Substitutions in a nanobody against the protease Prp

The target was the ribosomal processing cysteine protease Prp from an Oscillospiraceae bacterium.

Target sequence: MITAVFYKKGSDFSGFRVSGHAGYDDHGFDIVCASVSSAVELTADLITDSFKFKAETEVADNAVTLKIAEISEENQKTASKIIEGLKVHLDFLGKSFERTIKTKISEV

Starting nanobody, numbered sequentially: DVQLVESGGGLVQPGGSLRLSCAASESVFKFNLMAWYRQGPGEQRELVAVIFSSGRRTYADSVKGRFTISRDNAKNMVYLLMSNLRPEDTAVYYCNRIFYGPWGQGTQVTVSS

Folding the sequences together gives this model.
Amino acid sequence: MITAVFYKKGSDFSGFRVSGHAGYDDHGFDIVCASVSSAVELTADLITDSFKFKAETEVADNAVTLKIAEISEENQKTASKIIEGLKVHLDFLGKSFERTIKTKISEV
Amino acid sequence: DVQLVESGGGLVQPGGSLRLSCAASESVFKFNLMAWYRQGPGEQRELVAVIFSSGRRTYADSVKGRFTISRDNAKNMVYLLMSNLRPEDTAVYYCNRIFYGPWGQGTQVTVSS
Repeated sequence: MITAVFYKKGSDFSGFRVSGHAGYDDHGFDIVCASVSSAVELTADLITDSFKFKAETEVADNAVTLKIAEISEENQKTASKIIEGLKVHLDFLGKSFERTIKTKISEV
Repeated sequence: DVQLVESGGGLVQPGGSLRLSCAASESVFKFNLMAWYRQGPGEQRELVAVIFSSGRRTYADSVKGRFTISRDNAKNMVYLLMSNLRPEDTAVYYCNRIFYGPWGQGTQVTVSS
């Protein structure tokens, strides 16, 4: 099971943590692994490389974590929408490939 | 099926250096976040470093500043350059696509005090 936790501060997403693995190695699970990997990479690159927003990416507790650092309120709204896009995409993947992805929101 | 083969482990003195290699059998690894993990005796496997296909890298706090992950997408290779090794770095090291379940045999790194 891949678990994706989306950190939310008020109405704005402030980060995410993606951990775990797709279950048994069968025909669908390599696609899920690659899809989640690609989506996480795109989201991180948009935030840090394209928009150049300050963010910390951490490797801890067997997870990849991204947290938005101190940025302007306007830029925080933009970053929030980018992270929301990742959540919407992973929600869709989890519906298409049952028992592979769990998403949740954590208020911070 | 993509196969990943770890190599380059061995016995090293504290403060020493090693470079681990991970060879992928197929080019599909190019589309994945690649990672190094380690498992010490009696411990759970922990994520050590992640490298993006773009070359962006992240590290566990315990290895930050001492380890460098890199990749060569043309050769389907991932590397872990370990420097200033400590006895606590003793573990079996595994390379994997992040979020992928199956594991290779790993490569043993032993840092003797």

All structures and outcomes here came from computation, not from experiment.

The first mutant, N32G, removed a CDR1 side chain that only grazed the target's Cys33, Ala34 and Ser37. With this substitution, binding was expected to decrease relative to the starting design. No reliable pose emerged; glycine may have made the loop too flexible.

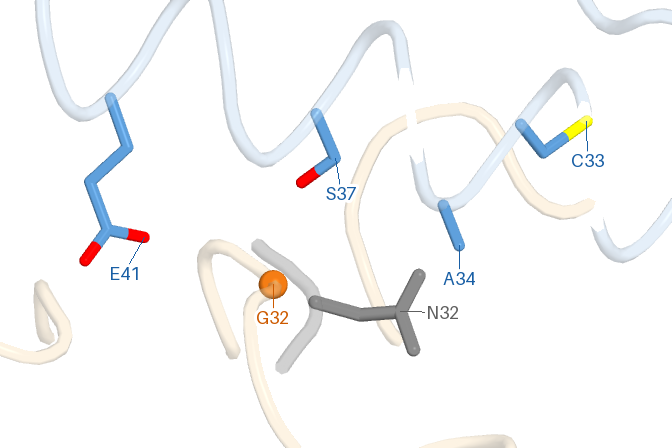
N32G beside target Cys33, Ala34, Ser37 and Glu41, with the old side chain gray, the new one orange and target residues blue. Throughout, dashed lines are the polar contacts of just the one model drawn; the text follows the consensus of the predictions, so the two can differ.

F99Y added a hydroxyl to the CDR3 ring that lay against target Ile2, Val18, Ser19, Val36 and Ser37. For predicted binding it was beneficial, and this became the best design so far. Tyr99 kept those contacts, reached target Cys33 and hydrogen-bonded to the Val18 backbone, while binder Gly101 gained a backbone bond to target Ala22. The added bonds may have helped.

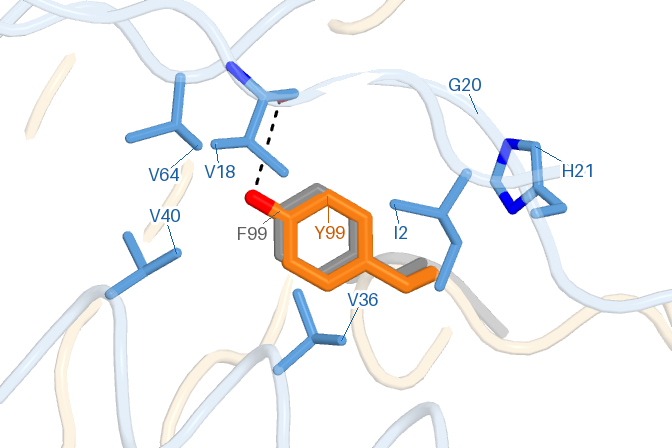
F99Y among target Ile2, Val18, Gly20 and Val36.

On that background, S54R replaced a CDR2 serine whose backbone bonded to target Glu41. Predicted affinity went up, and the substitution was carried forward with F99Y. Arg54 retained the backbone bond and formed a salt bridge with target Asp45, suggesting that a long, positive side chain suited this acidic face of the helix.

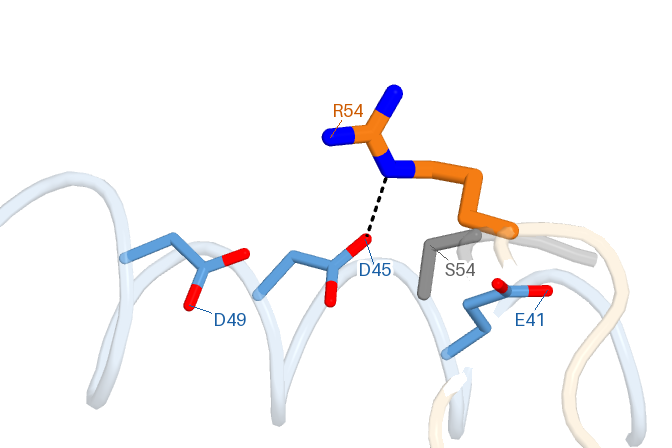
S54R with target Glu41, Asp45 and Asp49.

Y100W enlarged a CDR3 residue that rested on target Phe29, Asp30 and Cys33 and bonded through its backbone to His21. The predicted consequence was greatly weakened binding. Trp100 touched target Asp26, Asp30 and Cys33 but lost the His21 bond, and binder Tyr59 lost its backbone pairing with target Val59. The larger ring probably disturbed how the whole nanobody sat.

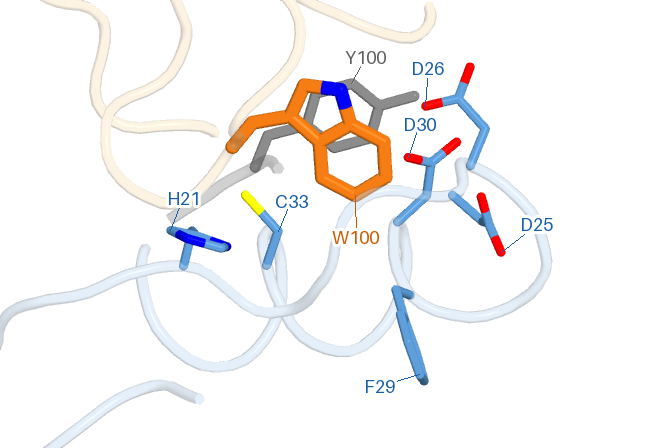
Y100W with target His21, Asp26, Phe29, Asp30 and Cys33.

Y99F took away the hydroxyl that bonded to the target's Val18 backbone. Binding was expected to stay about level with the best design so far, which kept Tyr99. Phe99 gave up that bond and the Cys33 contact but held the rest. With Arg54 present the ring apparently sufficed, although the contacts did not explain why tyrosine had helped earlier.

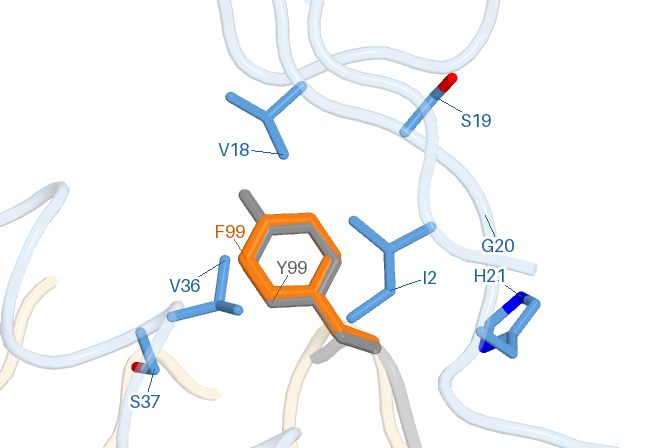
Y99F among target Ile2, Val18, Ser19, Val36 and Ser37.

Y99I put a branched aliphatic side chain in place of the ring lodged between the target's strands and helix. In the prediction this was very harmful to binding. Ile99 touched only target Ile2 and Gly20, the backbone bond to Ala22 disappeared, and the pose shifted. Isoleucine was probably too short to fill the pocket.

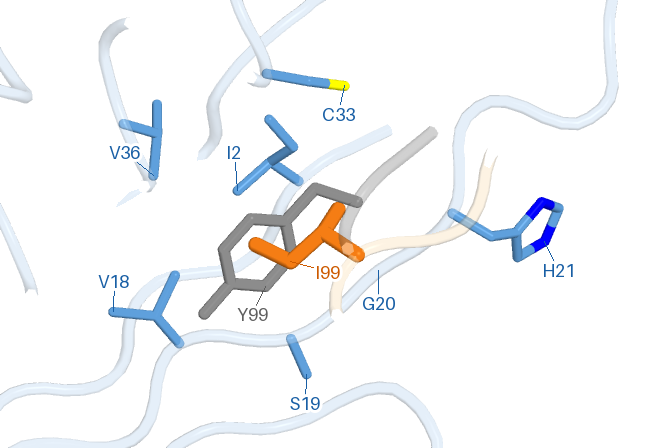
Y99I among target Ile2, Val18, Gly20 and Val36.

V50I added one carbon to a CDR2 residue in contact with target Val64. Computed affinity fell sharply. Ile50 met target Val59 instead, and the backbone bonds from binder Leu33 to target Ser37 and from binder Leu47 to target Asn62 were lost. Even this little extra bulk seemed to pry neighbouring contacts apart.

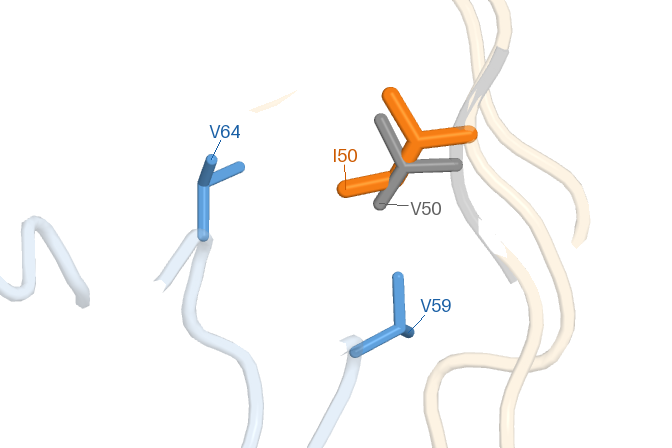
V50I with target Val59 and Val64.

Y100M+G101V changed both the tyrosine lying on target Phe29, Asp30 and Cys33 and a glycine that brushed His21 and Ala22. The modelled result was weaker binding. Met100 kept the tyrosine's contacts except Phe29, and Val101 leaned on target His21, but binder Leu33 and Tyr99 lost contacts with target Ser37. Either the missing ring or a stiffer loop could have been responsible.

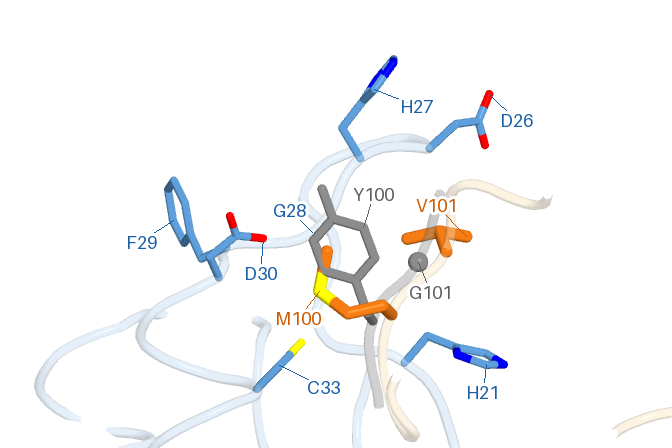
Y100M+G101V with target His21, Phe29, Asp30 and Cys33.

F52I+Y100Q replaced two binder rings, Phe52 against target Glu41 and Val64, and Tyr100 against the region around Asp30. Binding was expected to drop far below the best design so far. Ile52 held only Glu41, while Gln100 left its old partners to hydrogen-bond with target Ala22 and Asp61. The new polar bonds apparently did not repay the lost packing, though the two substitutions' effects could not be separated.

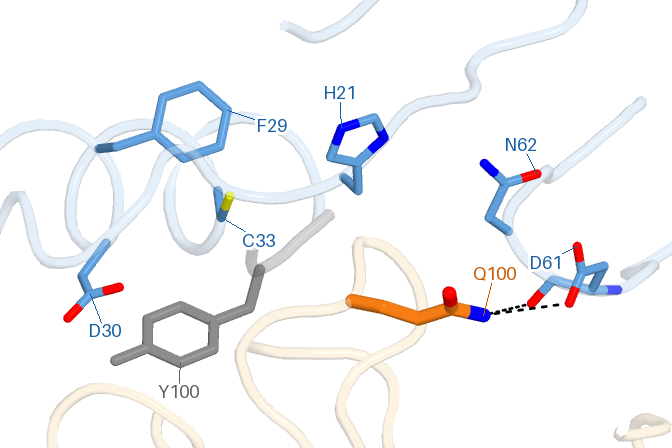
Y100Q with target His21, Asp30, Cys33, Asp61 and Asn62.

V50E introduced a charge where the binder's valine touched target Val64. For predicted binding it was severely damaging. The nanobody could not be placed with confidence, plausibly because burying a carboxylate against valines costs hydration and offers no compensating partner.

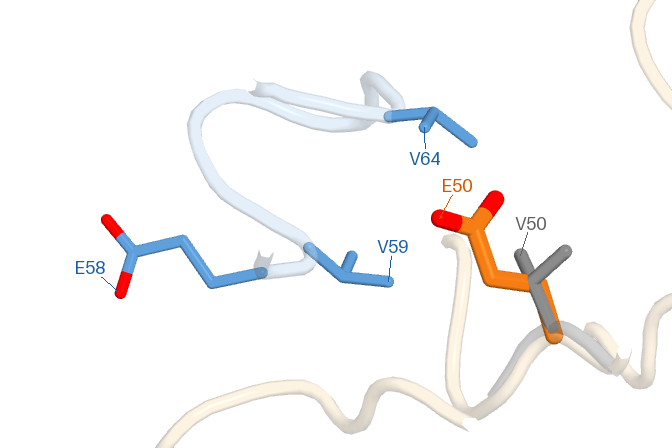
V50E laid onto the earlier design's pose, with target Glu58, Val59 and Val64.

L33I+Y99W altered the CDR1 leucine that contacted target Ser37 and Glu41, along with the tyrosine in the Val18 pocket. Predicted affinity went down. Ile33 stayed on Ser37 but left Glu41. Trp99 reached further, to target Val40, Asn62 and Val64, while binder Leu47 lost its hold on Asn62 and Ala63. The bigger ring may have displaced framework contacts, but the isoleucine could equally have been at fault.

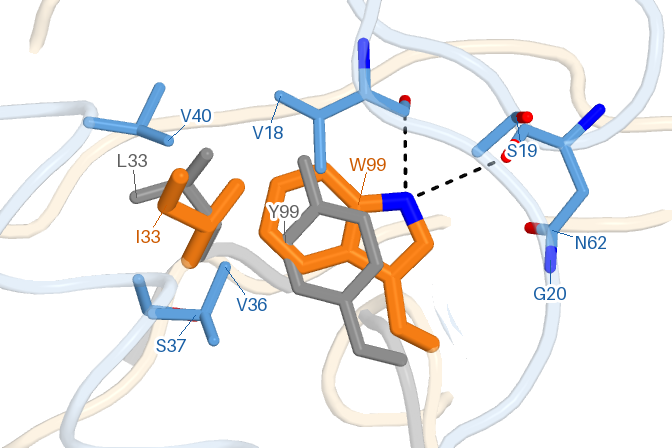
L33I+Y99W with target Val18, Val36, Ser37, Val40 and Asn62.

L33Y+I98R changed the same leucine beside target Glu41 and a CDR3 isoleucine that lightly touched target Cys33, Ser37 and Val64. The computed consequence was much weaker binding. There was no dependable pose to inspect; crowding by the ring or burial of the charge were both possible causes.

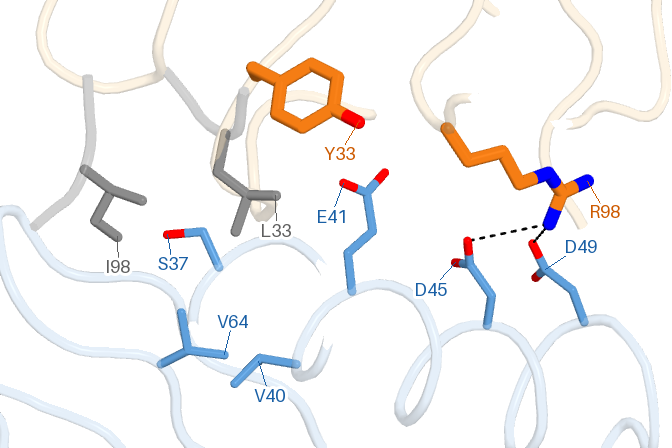
L33Y+I98R with target Ser37, Val40, Glu41 and Val64.

R56M neutralised a CDR2 arginine that formed a salt bridge with target Asp45 and a hydrogen bond with Thr48. With methionine there, binding was expected to decrease steeply. Met56 merely skimmed target Ala44 and Thr57, and binder Lys64 lost its salt bridge to target Glu58. The site appeared to need arginine's charged, hydrogen-bonding tip, for which a long nonpolar chain was no substitute.

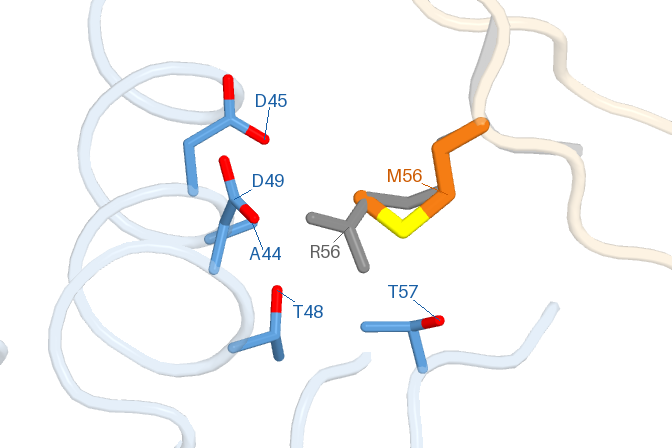
R56M with target Ala44, Asp45, Thr48, Asp49 and Thr57.

N32R+Y99F replaced the asparagine that grazed target Ala34 and Ser37 and removed the hydroxyl bonded to target Val18. The pair benefited predicted binding and, together with Arg54, made up the new best design so far. Arg32 formed a salt bridge with target Asp30 and lay against Ala34, while Phe99 stayed in its pocket. Since Y99F alone had been neutral on the same background, the gain most likely came from the arginine.

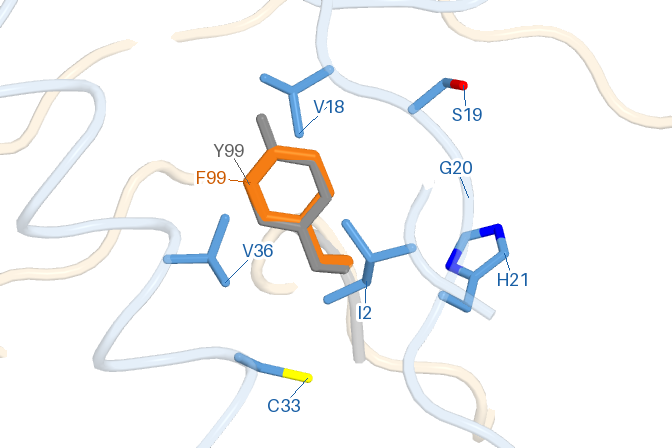
Y99F among target Ile2, Val18, Ser19, Cys33 and Val36.

R32G then stripped away the side chain contacting target Asp30 and Ala34. Modelled affinity dropped a long way. Gly32 made only glancing contact with target Ser37 and Glu41, and binder Leu33, Tyr37 and Leu47 each lost some packing. Glycine had also fared worse than asparagine here, so a looser loop may have compounded the loss of the salt bridge.

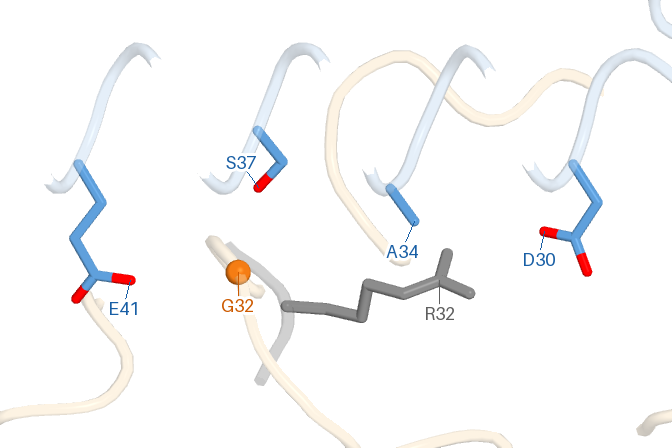
R32G with target Asp30, Ala34, Ser37 and Glu41.

R54T+R56Y exchanged both CDR2 arginines, each of which by now paired with target Asp45 and Asp49. The predicted consequence was a large loss of binding. No convincing pose was found, probably because the acidic patch had lost its countercharges, though the share of each substitution was unclear.

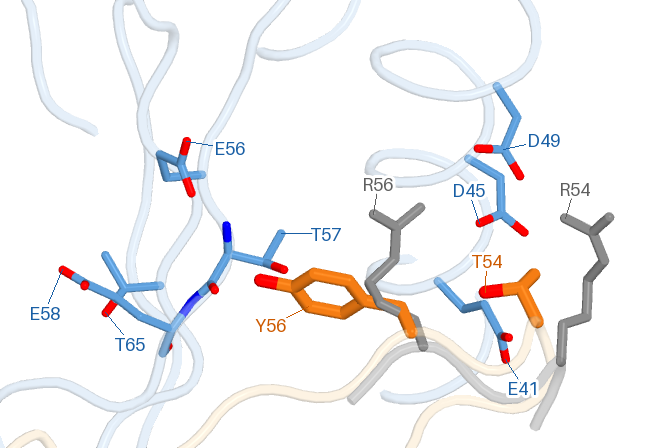
R54T+R56Y laid onto the earlier design's pose, with target Glu41, Asp45, Asp49 and Thr57.

I98V shortened the CDR3 isoleucine that sat just within reach of target Cys33, Ser37 and Val64. Binding was expected to remain roughly level, and the best design so far kept Ile98. Val98 still brushed Cys33 and Val64, so the missing carbon had presumably contributed little.

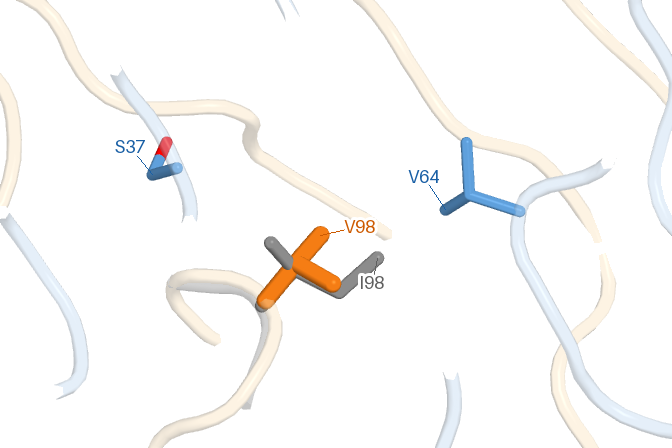
I98V with target Ser37 and Val64.

F52D put an acid in place of the CDR2 ring resting on target Glu41 and Val64. This was predicted to harm binding severely, and it left the pose uncertain. Aspartate would both remove the ring's packing surface and bring a negative charge near Glu41, a likely source of repulsion.

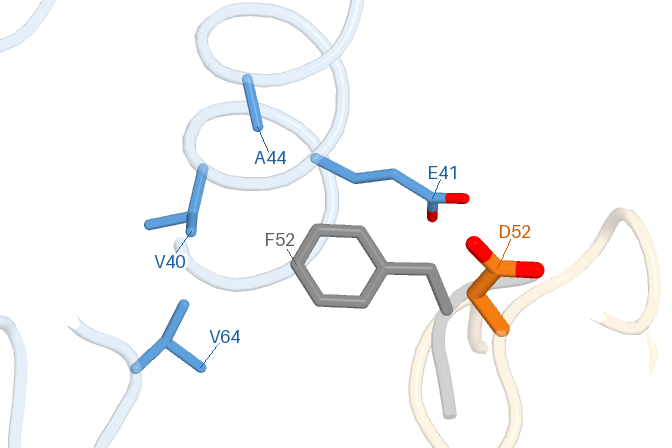
F52D with target Val40, Glu41, Ala44 and Val64.

Y59I changed a CDR2 residue that paired backbone to backbone with target Val59. Predicted affinity was essentially flat, and the substitution was not kept. Ile59 made only slight contact with Val59, suggesting that neither the ring nor that particular bond was critical.

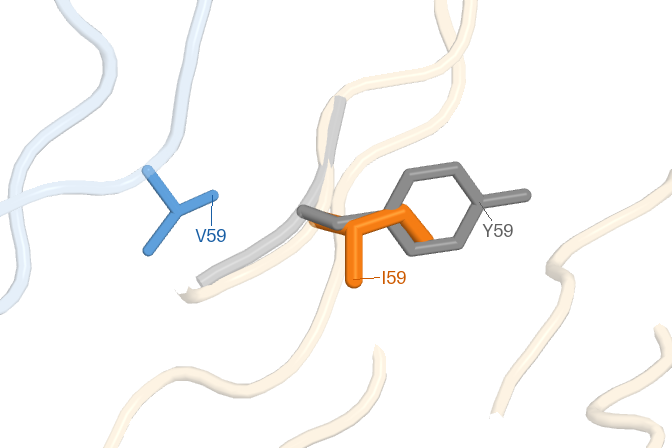
Y59I with target Val59.

The best design overall was N32R+S54R, with position 99 back at its original phenylalanine. It was predicted to bind far better than the starting nanobody, and its interface was modelled with confidence.

Final sequence: DVQLVESGGGLVQPGGSLRLSCAASESVFKFRLMAWYRQGPGEQRELVAVIFSRGRRTYADSVKGRFTISRDNAKNMVYLLMSNLRPEDTAVYYCNRIFYGPWGQGTQVTVSS

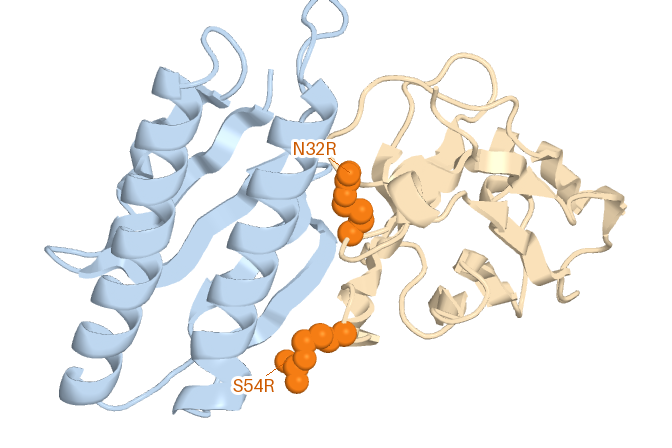
The final complex, with the target pale blue, the binder pale orange and the side chains that differ from the start as orange spheres.

Taken together, the predictions favored a binder with an aromatic core and positive charges facing the target's acidic helix. Binder Arg32 and Arg97 met target Asp30 at one end, and binder Arg54 and Arg56 met target Asp45 and Asp49 at the other. Binder position 99 did best with phenylalanine or tyrosine in the pocket lined by target Ile2, Val18 and Val36. Around it, the predictions favored keeping the binder's Tyr100, Phe52 and small hydrophobic Val50, and probably Leu33, which was only ever changed in pairs. Valine at 98 and isoleucine at 59 were tolerated without gain.

The changes to avoid in the binder, by the same predictions, were glycine at 32, acids at 50 or 52, loss of the charge at 56, loss of the ring at 99, and extra bulk at 50 or 100.